Target, a bacterial amino acid decarboxylase: MSFKTHGVDAYARLIHQNVRQAHYLAGLVTKHPRLELLAPAPLNVVCFRFVAPGADDVALNALNKEILLRIQESGVAIPSQTMLDGRFAIRVAITNHRSRRADFDLLVRTVVETGTALRKG

Starting minibinder, 71 residues: SRIAILKALIQEYLEILRILFSSEEAKKIYDEIERSFQENIKNTTDERNLEEAAEYLRSIVEVARRIRKNQ

Predicted structure:
């Protein structure tokens, strides 16, 4: 039983770490004026978008799709995408223990910088 | 409604996980997961998010069952 307990305990710690990292990222998004959390993040998935004054959902969908492509091309991160009630979301699924809080800090900064630059151009 | 069905399914998976995460350390981790989930779920009506949460919980339960079965 103790060996079996160690295996479940190790797995529980991995799941806990994924959830804590998702909460950290969701917190960064929630407090940033240029970002919007598109869904609650109860477990390991965070869905968010860049927002700009005066932009409707159609404009934001196009903008956030371009942001995502540039982030993926740069190699900063490889988030995915989803549609939530007609809104394009940058989707981060945290499924491993190697991500660091600094990785999420960089992701958020990069999304905001890219979105801001695209709005000026 | 589908939202009510999904919330009930999520509660079922949480209950199974509570049983599987029964050691002292795993129970503390379970409690934090359950608390975070309850805070977030009571405020959501987004069906897609509930589906994704249910699917993730189901996968956690499946992996935990395999670990226990193989031990």
């Amino acid at each position: 039983m103790s060996f079996k307990t160690h295996g479940v305990d190790a797995y529980a710690r991995l799941i806990h770490q994924n959830v804590r990292q998702a909460h950290y990222l969701a917190g960064l998004v929630t407090k940033h004026p240029r970002l919007e959390l598109l869904a609650p993040a109860p477990l390991n998935v965070v869905c968010f978008r860049f927002v700009a004054p005066g932009a409707d959902d159609v404009a934001l969908n196009a903008l956030n799709k371009e942001i995502l492509l540039r982030i993926q091309e740069s190699g900063v991160a490889i988030p995915s995408q989803t549609m939530l009630d007609g809104r394009f979301a940058i989707r981060v699924a945290i499924t491993n223990h190697r991500s660091r809080r600094a990785d999420f800090d960089l992701l958020v900064r990069t999304v905001v910088e890219t979105g801001t630059a695209l709005r000026k151009g | 409604s589908r939202i009510a069905i999904l919330k009930a399914l999520i509660q079922e998976y949480l209950e199974i996980l509570r049983i599987l995460f029964s050691s002292e350390e795993a129970k503390k981790i379970y409690d934090e997961i359950e608390r975070s989930f309850q805070e977030n779920i009571k405020n959501t009506t987004d069906e897609r998010n509930l589906e994704e949460a249910a699917e993730y919980l189901r996968s956690i339960v499946e992996v935990a069952r395999r670990i226990r079965k193989n031990q």

The site ran along a target helix, from Gly7 to His23, and onto a loop spanning Pro40 to Asn44. The binder met it mainly with its second and third helices and the loop preceding the second. All structures and binding effects here came from computation rather than measurement.

Each mutant was compared with the parent sequence, meaning the best design up to that point. Changed residues always belong to the binder, and the residues they touch to the target.

## Mutant 1

Glu52Asp and Ile60Glu altered helix 3, where Glu52 grazed Val45 and Arg91, and Ile60 rested on Ile15. The pair was predicted to be harmful. Asp52 formed a salt bridge with Arg91, and Glu60 hydrogen-bonded to Tyr11, but putting a charge against hydrophobic Ile15 may have cost more than these bonds repaid.

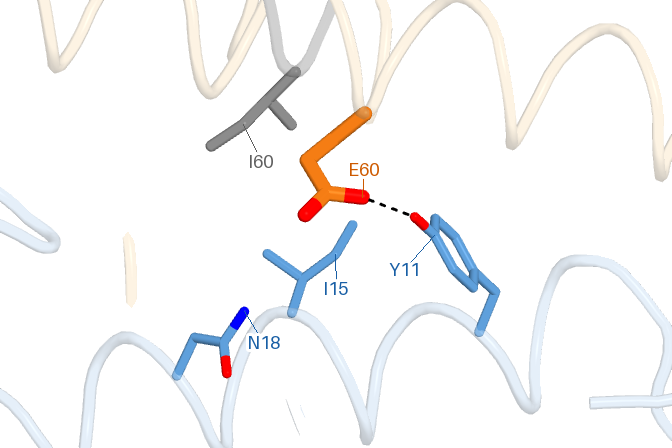
Ile60Glu near Tyr11, Ile15 and Asn18, with the old side chain gray, the new one orange and target residues blue. The close-ups each come from a single predicted structure, whose polar contacts are dashed; a bond that most other predictions lack is treated as absent in the text.

## Mutant 2

Ala26Val enlarged a helix 2 residue that skimmed Asp9 and Ala12, while Glu52Gln removed the charge near Arg91. The predicted effect was strongly negative. Both new residues contacted those neighbors, but the binder's Glu25 and Ile29 stopped packing against Arg13. Valine may have been too bulky there.

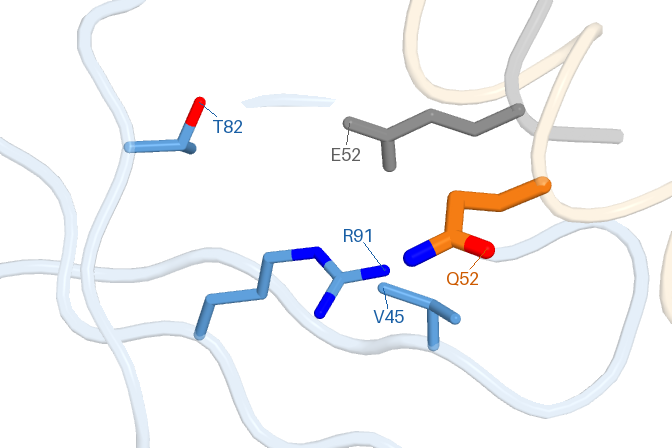
Glu52Gln beside the target's Val45, Thr82 and Arg91.

## Mutant 3

Glu52Ala, Ile60Lys and Ile67Val changed the helix 3 residues facing Arg91, Ile15 and the Gly7/Val8/Tyr11 patch, respectively. Together they were predicted to diminish binding severely. No reliable pose emerged, though a charge at 60 and a shorter side chain at 67 could both have weakened hydrophobic packing.

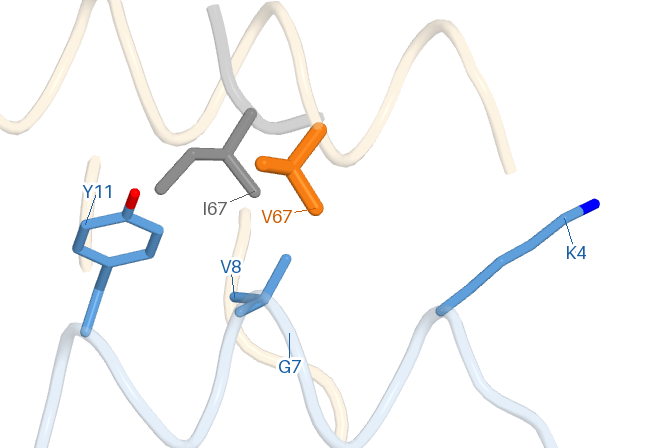
Ile67Val with the target's Lys4, Gly7, Val8 and Tyr11.

## Mutant 4

Leu20Phe, Phe21Met and Val63Thr came together. Leu20 had brushed Val8, loop residue Phe21 had covered Val8 and Ala12, and Val63 had met Tyr11. Predicted binding declined. Phe20 reached Val8 and Thr63 kept Tyr11, but Met21 traded Ala12 for Asp9. Despite new hydrogen bonds from the loop to Asp9, the original ring may have suited this nonpolar patch better.

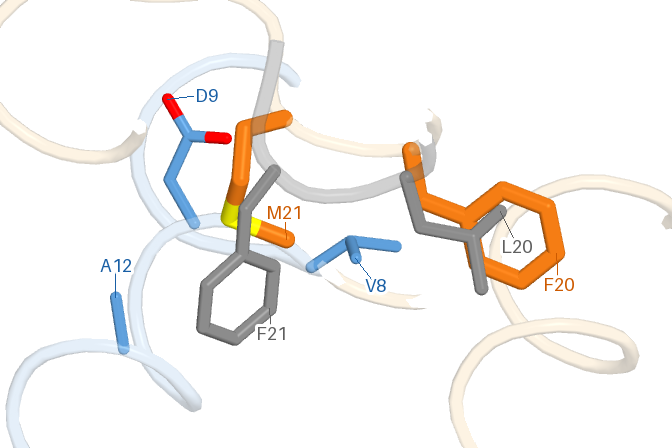
Phe21Met and Leu20Phe near Val8, Asp9 and Ala12, with the old binder laid onto the new pose.

## Mutant 5

Glu25Ile and Ile33Lys lay in helix 2. Glu25 had formed a salt bridge with Arg13 while sitting near like-charged Asp9, and Ile33 had lightly touched Ile15 and Leu43. The predicted effect was negative. Ile25 met Ala12, and Lys33 found no stable partner. Losing the salt bridge and bringing a charge near nonpolar residues probably outweighed any relief from repulsion.

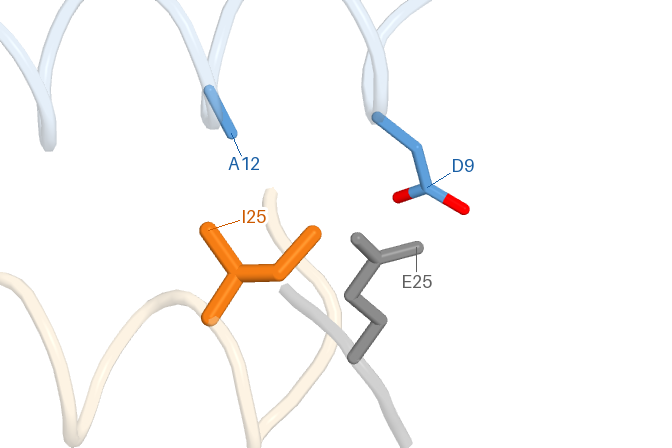
Glu25Ile near Asp9 and Ala12, with the old binder superimposed on the new pose.

## Mutant 6

Ser23Asn replaced a loop residue hydrogen-bonded to Asp9, and Ile33Lys again altered the residue bordering Ile15 and Leu43. This combination was predicted to be very harmful. The binder could not be placed reliably, so the cause was unclear, although both Lys33 mutants had now fared poorly.

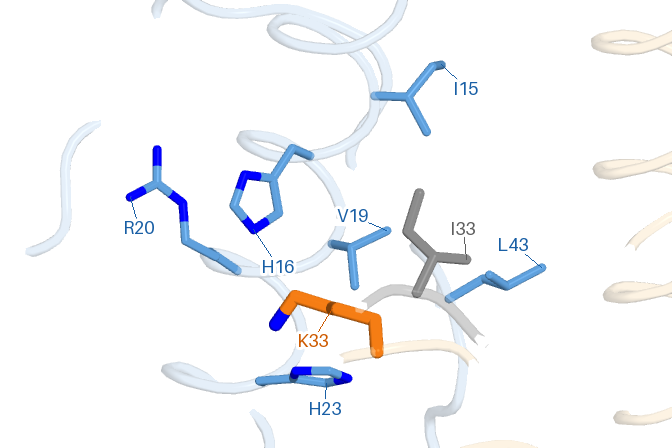
Ile33Lys among Ile15, His16, Val19, Arg20, His23 and Leu43, with the mutant laid onto the earlier design's pose.

## Mutant 7

Ile29Ala trimmed a helix 2 residue touching Ala12, Arg13 and His16. It came with Asn40Ile, facing the target's Pro40 to Pro42, and Arg68Lys, at a position without a steady partner. The set was predicted to be harmless, with no clear benefit. Ala29 retained Ala12 and His16, Ile40 kept only Pro42, and Lys68 reached Val8. Position 29 apparently did not need bulk.

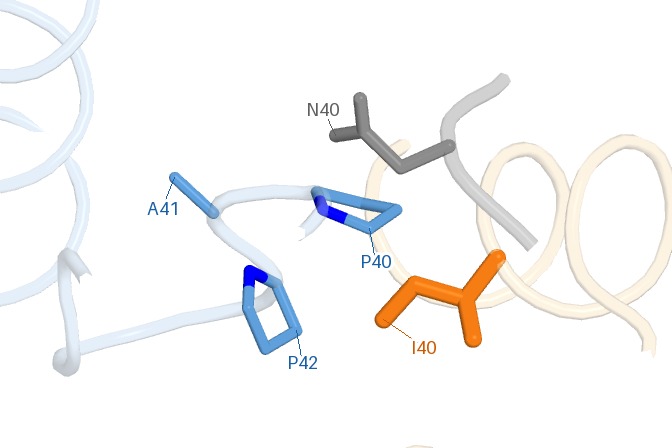
Asn40Ile against the target's Pro40, Ala41 and Pro42.

## Mutant 8

Ile29Ala, facing Ala12, Arg13 and His16, was next paired with Tyr56Ile, which removed a helix 3 ring lying on Leu43 and Asn44. Predicted binding fell sharply. There was no dependable pose, but since Ala29 had just been tolerated, losing the tyrosine was the likelier cause.

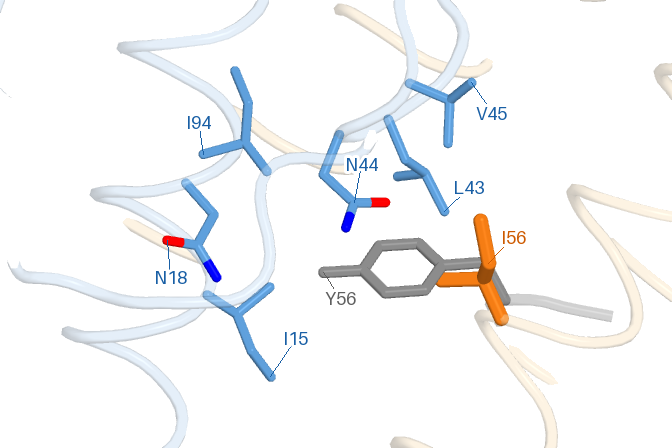
Tyr56Ile near the target's Ile15, Asn18, Leu43, Asn44, Val45 and Ile94.

## Mutant 9

Phe21Leu, Tyr56Gly and Ile67Met replaced the residues covering Val8/Ala12, Leu43/Asn44 and Gly7/Val8/Tyr11, respectively. The predicted effect was heavily negative, and no convincing complex formed. Removing both rings probably sacrificed packing, and glycine may also have loosened helix 3.

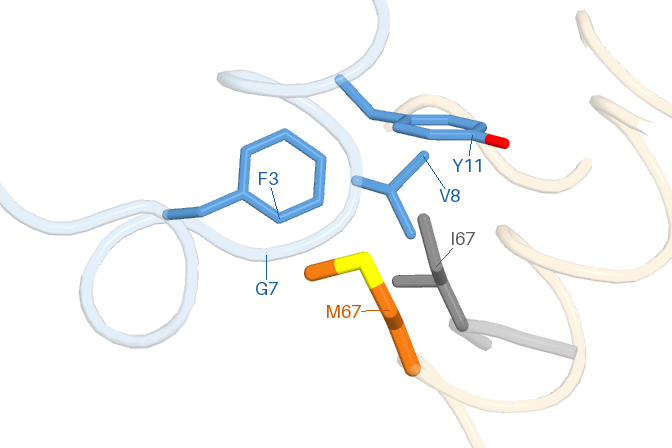
Ile67Met beside the target's Phe3, Gly7, Val8 and Tyr11.

## Mutant 10

Phe37Met in helix 2 and Asn49Leu in helix 3 changed residues that only skimmed the target loop, at Pro42 and Ala39/Pro40, respectively. The pair was predicted to boost binding greatly and became the parent sequence. Met37 settled on Leu43, and Leu49 on Pro40 and Pro42. Flexible methionine and nonpolar leucine probably fitted this hydrophobic loop better, though their shares could not be separated.

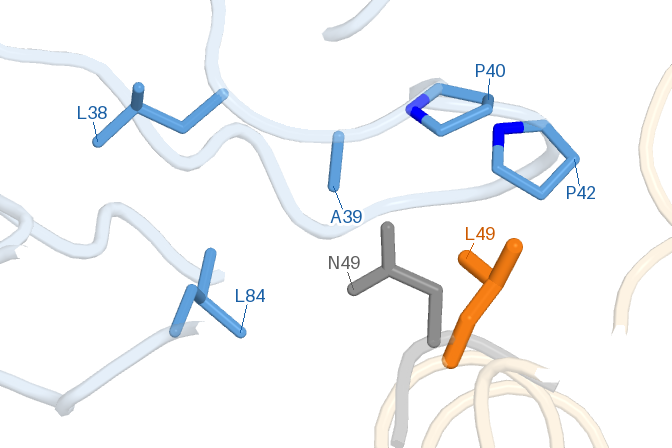
Asn49Leu with the target's Leu38, Ala39, Pro40, Pro42 and Leu84.

## Mutant 11

Ile33Val shortened the residue bordering Ile15 and Leu43, while Ala64Asn enlarged a helix 3 residue grazing Val8 and Tyr11. A large negative effect was predicted. Val33 met His16, Asn64 pressed on Val8 and Tyr11, and the binder's Glu25 lost its salt bridge to Arg13. A polar amide in that nonpolar patch may have shifted the binder.

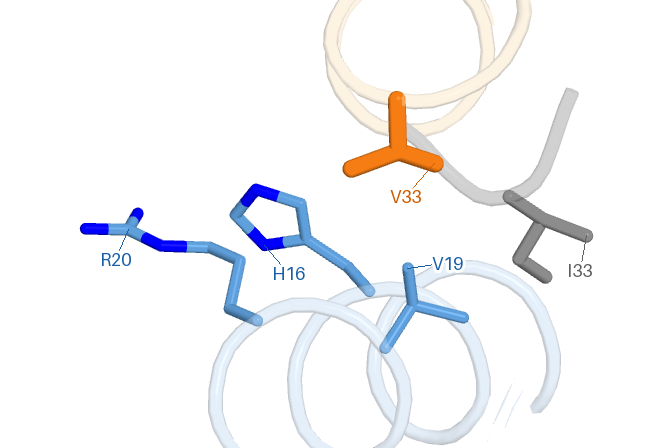
Ile33Val near His16, Val19 and Arg20, with the old binder laid onto the new pose.

## Mutant 12

Met37Leu changed a residue resting on Leu43. Tyr56Glu removed the ring on Leu43 and Asn44, which in this parent also hydrogen-bonded to Asn18. These changes were predicted to diminish binding. Leu37 touched Pro42 and Leu43, while Glu56 met Leu43 and Val45 but missed both asparagines, suggesting that glutamate could not match tyrosine's reach.

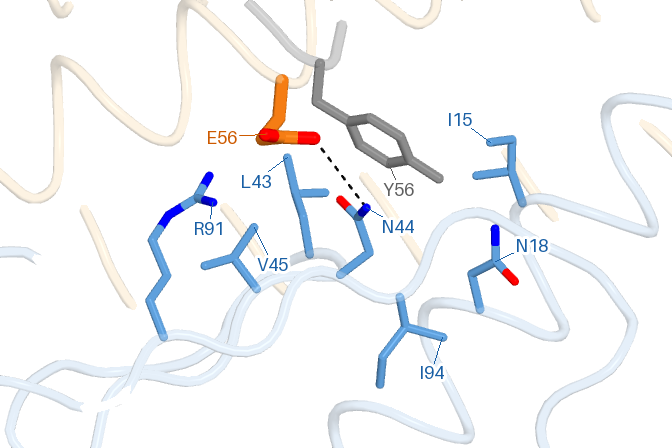
Tyr56Glu near the target's Ile15, Asn18, Leu43, Asn44, Val45, Arg91 and Ile94.

## Mutant 13

Arg48Lys and Ala53Asn altered helix 3 residues in marginal contact with the Thr82 to Leu84 strand and with Leu43, respectively. They were predicted to be helpful, and both entered the parent sequence. Lys48 hydrogen-bonded to the backbone of Met83, and Asn53 lay against Leu43. Either may have secured this end of the interface.

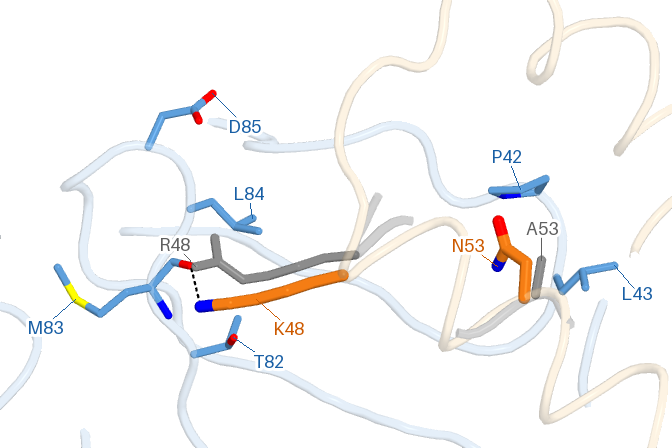
Arg48Lys and Ala53Asn with the target's Pro42, Leu43 and Thr82 to Asp85.

## Mutant 14

Tyr56Ile, Val63Gly and Arg66Ile all lay in helix 3. Tyr56 had engaged Asn18, Leu43 and Asn44, Val63 had touched Tyr11, and Arg66 had no regular partner. The predicted effect was negative. Gly63 hardly reached Tyr11, and Ile66 stayed unengaged. Ile56 met Leu43 and Val45 but lost both asparagines, again pointing to tyrosine's ring and hydroxyl.

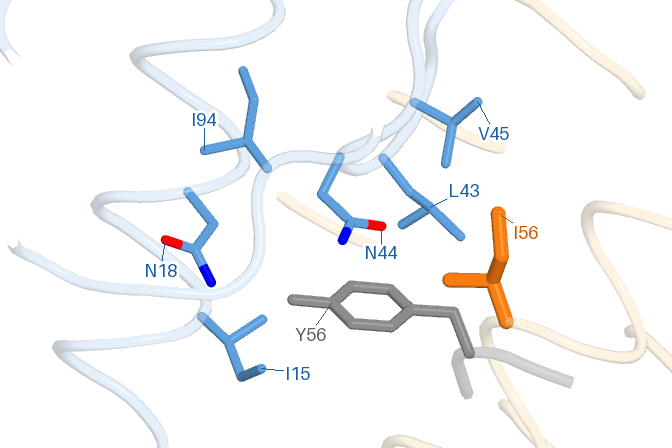
Tyr56Ile among the target's Ile15, Asn18, Leu43, Asn44, Val45 and Ile94.

## Mutant 15

Phe21Trp enlarged the ring on Val8 and Ala12, and Asn40Leu replaced the amide on the target's Pro40 and Pro42. The mutant was predicted to bind less well. Trp21 additionally reached Tyr11 and Ile15, and Leu40 kept both prolines. The binder's Ser36 lost a hydrogen bond to the Pro42 backbone, but the contacts otherwise offered little explanation.

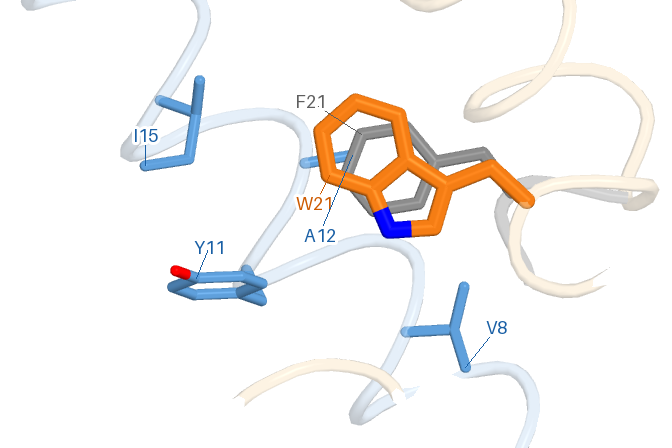
Phe21Trp against the target's Val8, Tyr11, Ala12 and Ile15.

## Mutant 16

Ile29Ala and Val63Gly shrank the residues on Ala12/Arg13/His16 and Tyr11, respectively, while Asp46Gln neutralized a loop residue near the target's Asp85. The predicted effect was positive, and all three were carried forward. Gln46 hydrogen-bonded to Asp85 and the Leu38 backbone. Ala29 kept Ala12 and His16, and as Gly63 nearly lost touch with Tyr11, the binder's Phe21 gained it. Replacing repulsion with hydrogen bonds was a plausible reason, though no mutant isolated it.

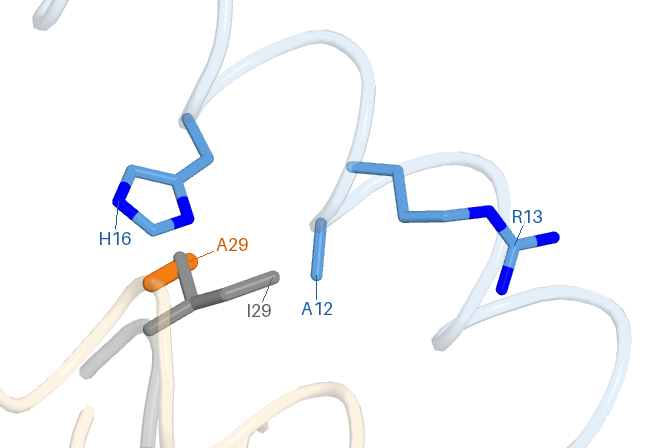
Ile29Ala beside the target's Ala12, Arg13 and His16.

## Mutant 17

Ala26Asn, Leu57His and Arg68Met were combined. Ala26 had skimmed Val8, Asp9 and Ala12, Leu57 had rested on Leu43, and Arg68 had brushed Val8. The changes were predicted to be highly harmful. No trustworthy pose resulted, but crowding at 26 or a polar ring against Leu43 could have been responsible.

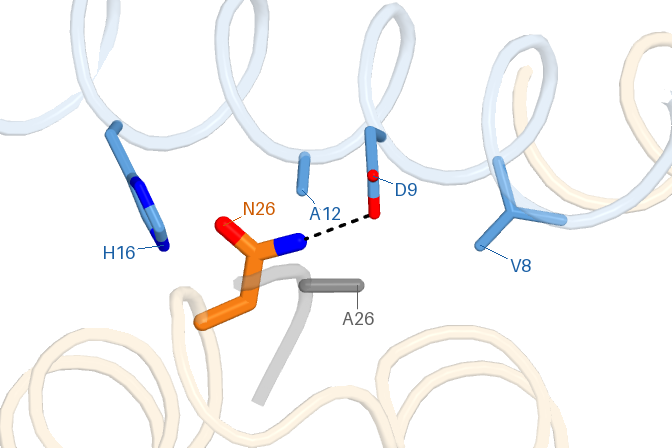
Ala26Asn near the target's Val8, Asp9, Ala12 and His16.

## Mutant 18

Ala26Val, Ser36Met and Ile60Leu changed the alanine near Asp9, a serine hydrogen-bonded to His23 and the Pro42 backbone, and the isoleucine on Ile15. Predicted binding dropped steeply. Val26 met Asp9 and Leu60 kept Ile15, but Met36 only leaned on His23, and the binder's Glu25 lost its salt bridge to Arg13. The missing polar bonds and crowding at 26 were likely contributors.

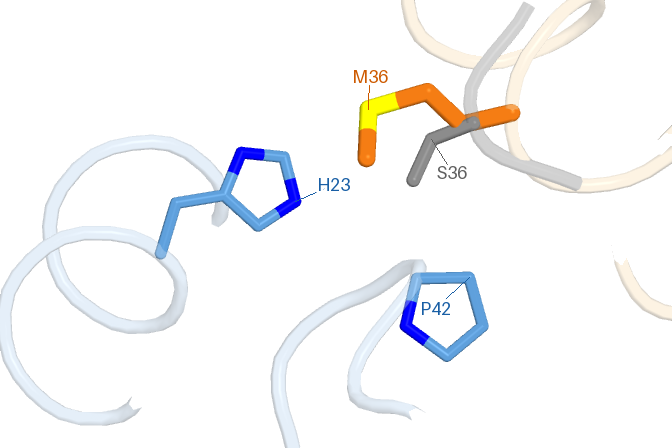
Ser36Met with the target's His23 and Pro42.

## What this target wants

The best design was mutant 16: SRIAILKALIQEYLEILRILFSSEEAKKAYDEIERSMQENIKNTTQEKLLEENAEYLRSIVEGARRIRKNQ

It carried Ile29Ala, Phe37Met, Asp46Gln, Arg48Lys, Asn49Leu, Ala53Asn and Val63Gly. Its interface was modelled confidently, and its predicted binding was far better than the starting design's.

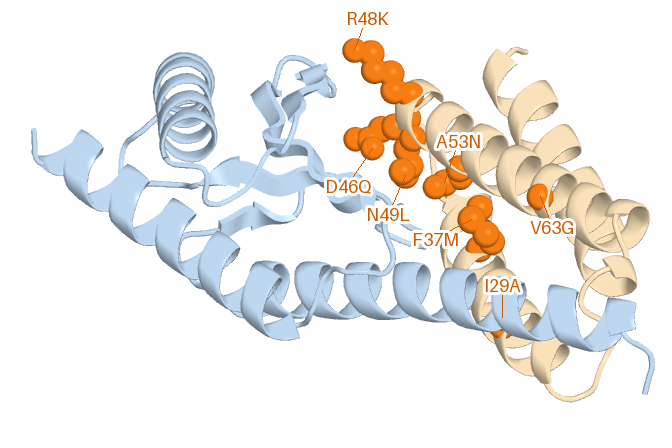
The final complex, with the target pale blue, the binder pale orange and side chains that differ from the start as orange spheres.

Since changes always came in groups, preferences at single positions remained inferences. The predictions favored nonpolar cover on two target surfaces: the binder's Phe21, Ile60 and Ile67 along the helix face bearing Val8, Tyr11 and Ile15, and its Ile33, Met37, Leu49 and Leu57 around the Ala39 to Leu43 loop. Tyrosine at 56 linked the two, packing on Leu43 and hydrogen-bonding to Asn18.

Around these, the predictions favored matched polar partners: the binder's Ser23 for Asp9, Glu25 for Arg13, Glu32 and Ser36 for the histidines, Gln46 for Asp85, Lys48 for the Met83 backbone and Glu52 for Arg91. Small residues were accepted at 29 and 63. The predictions argued against enlarging Ala26 or Ala64, placing charges at 33 or 60, leaving an acid beside the target's Asp85, and replacing Phe21 or Tyr56.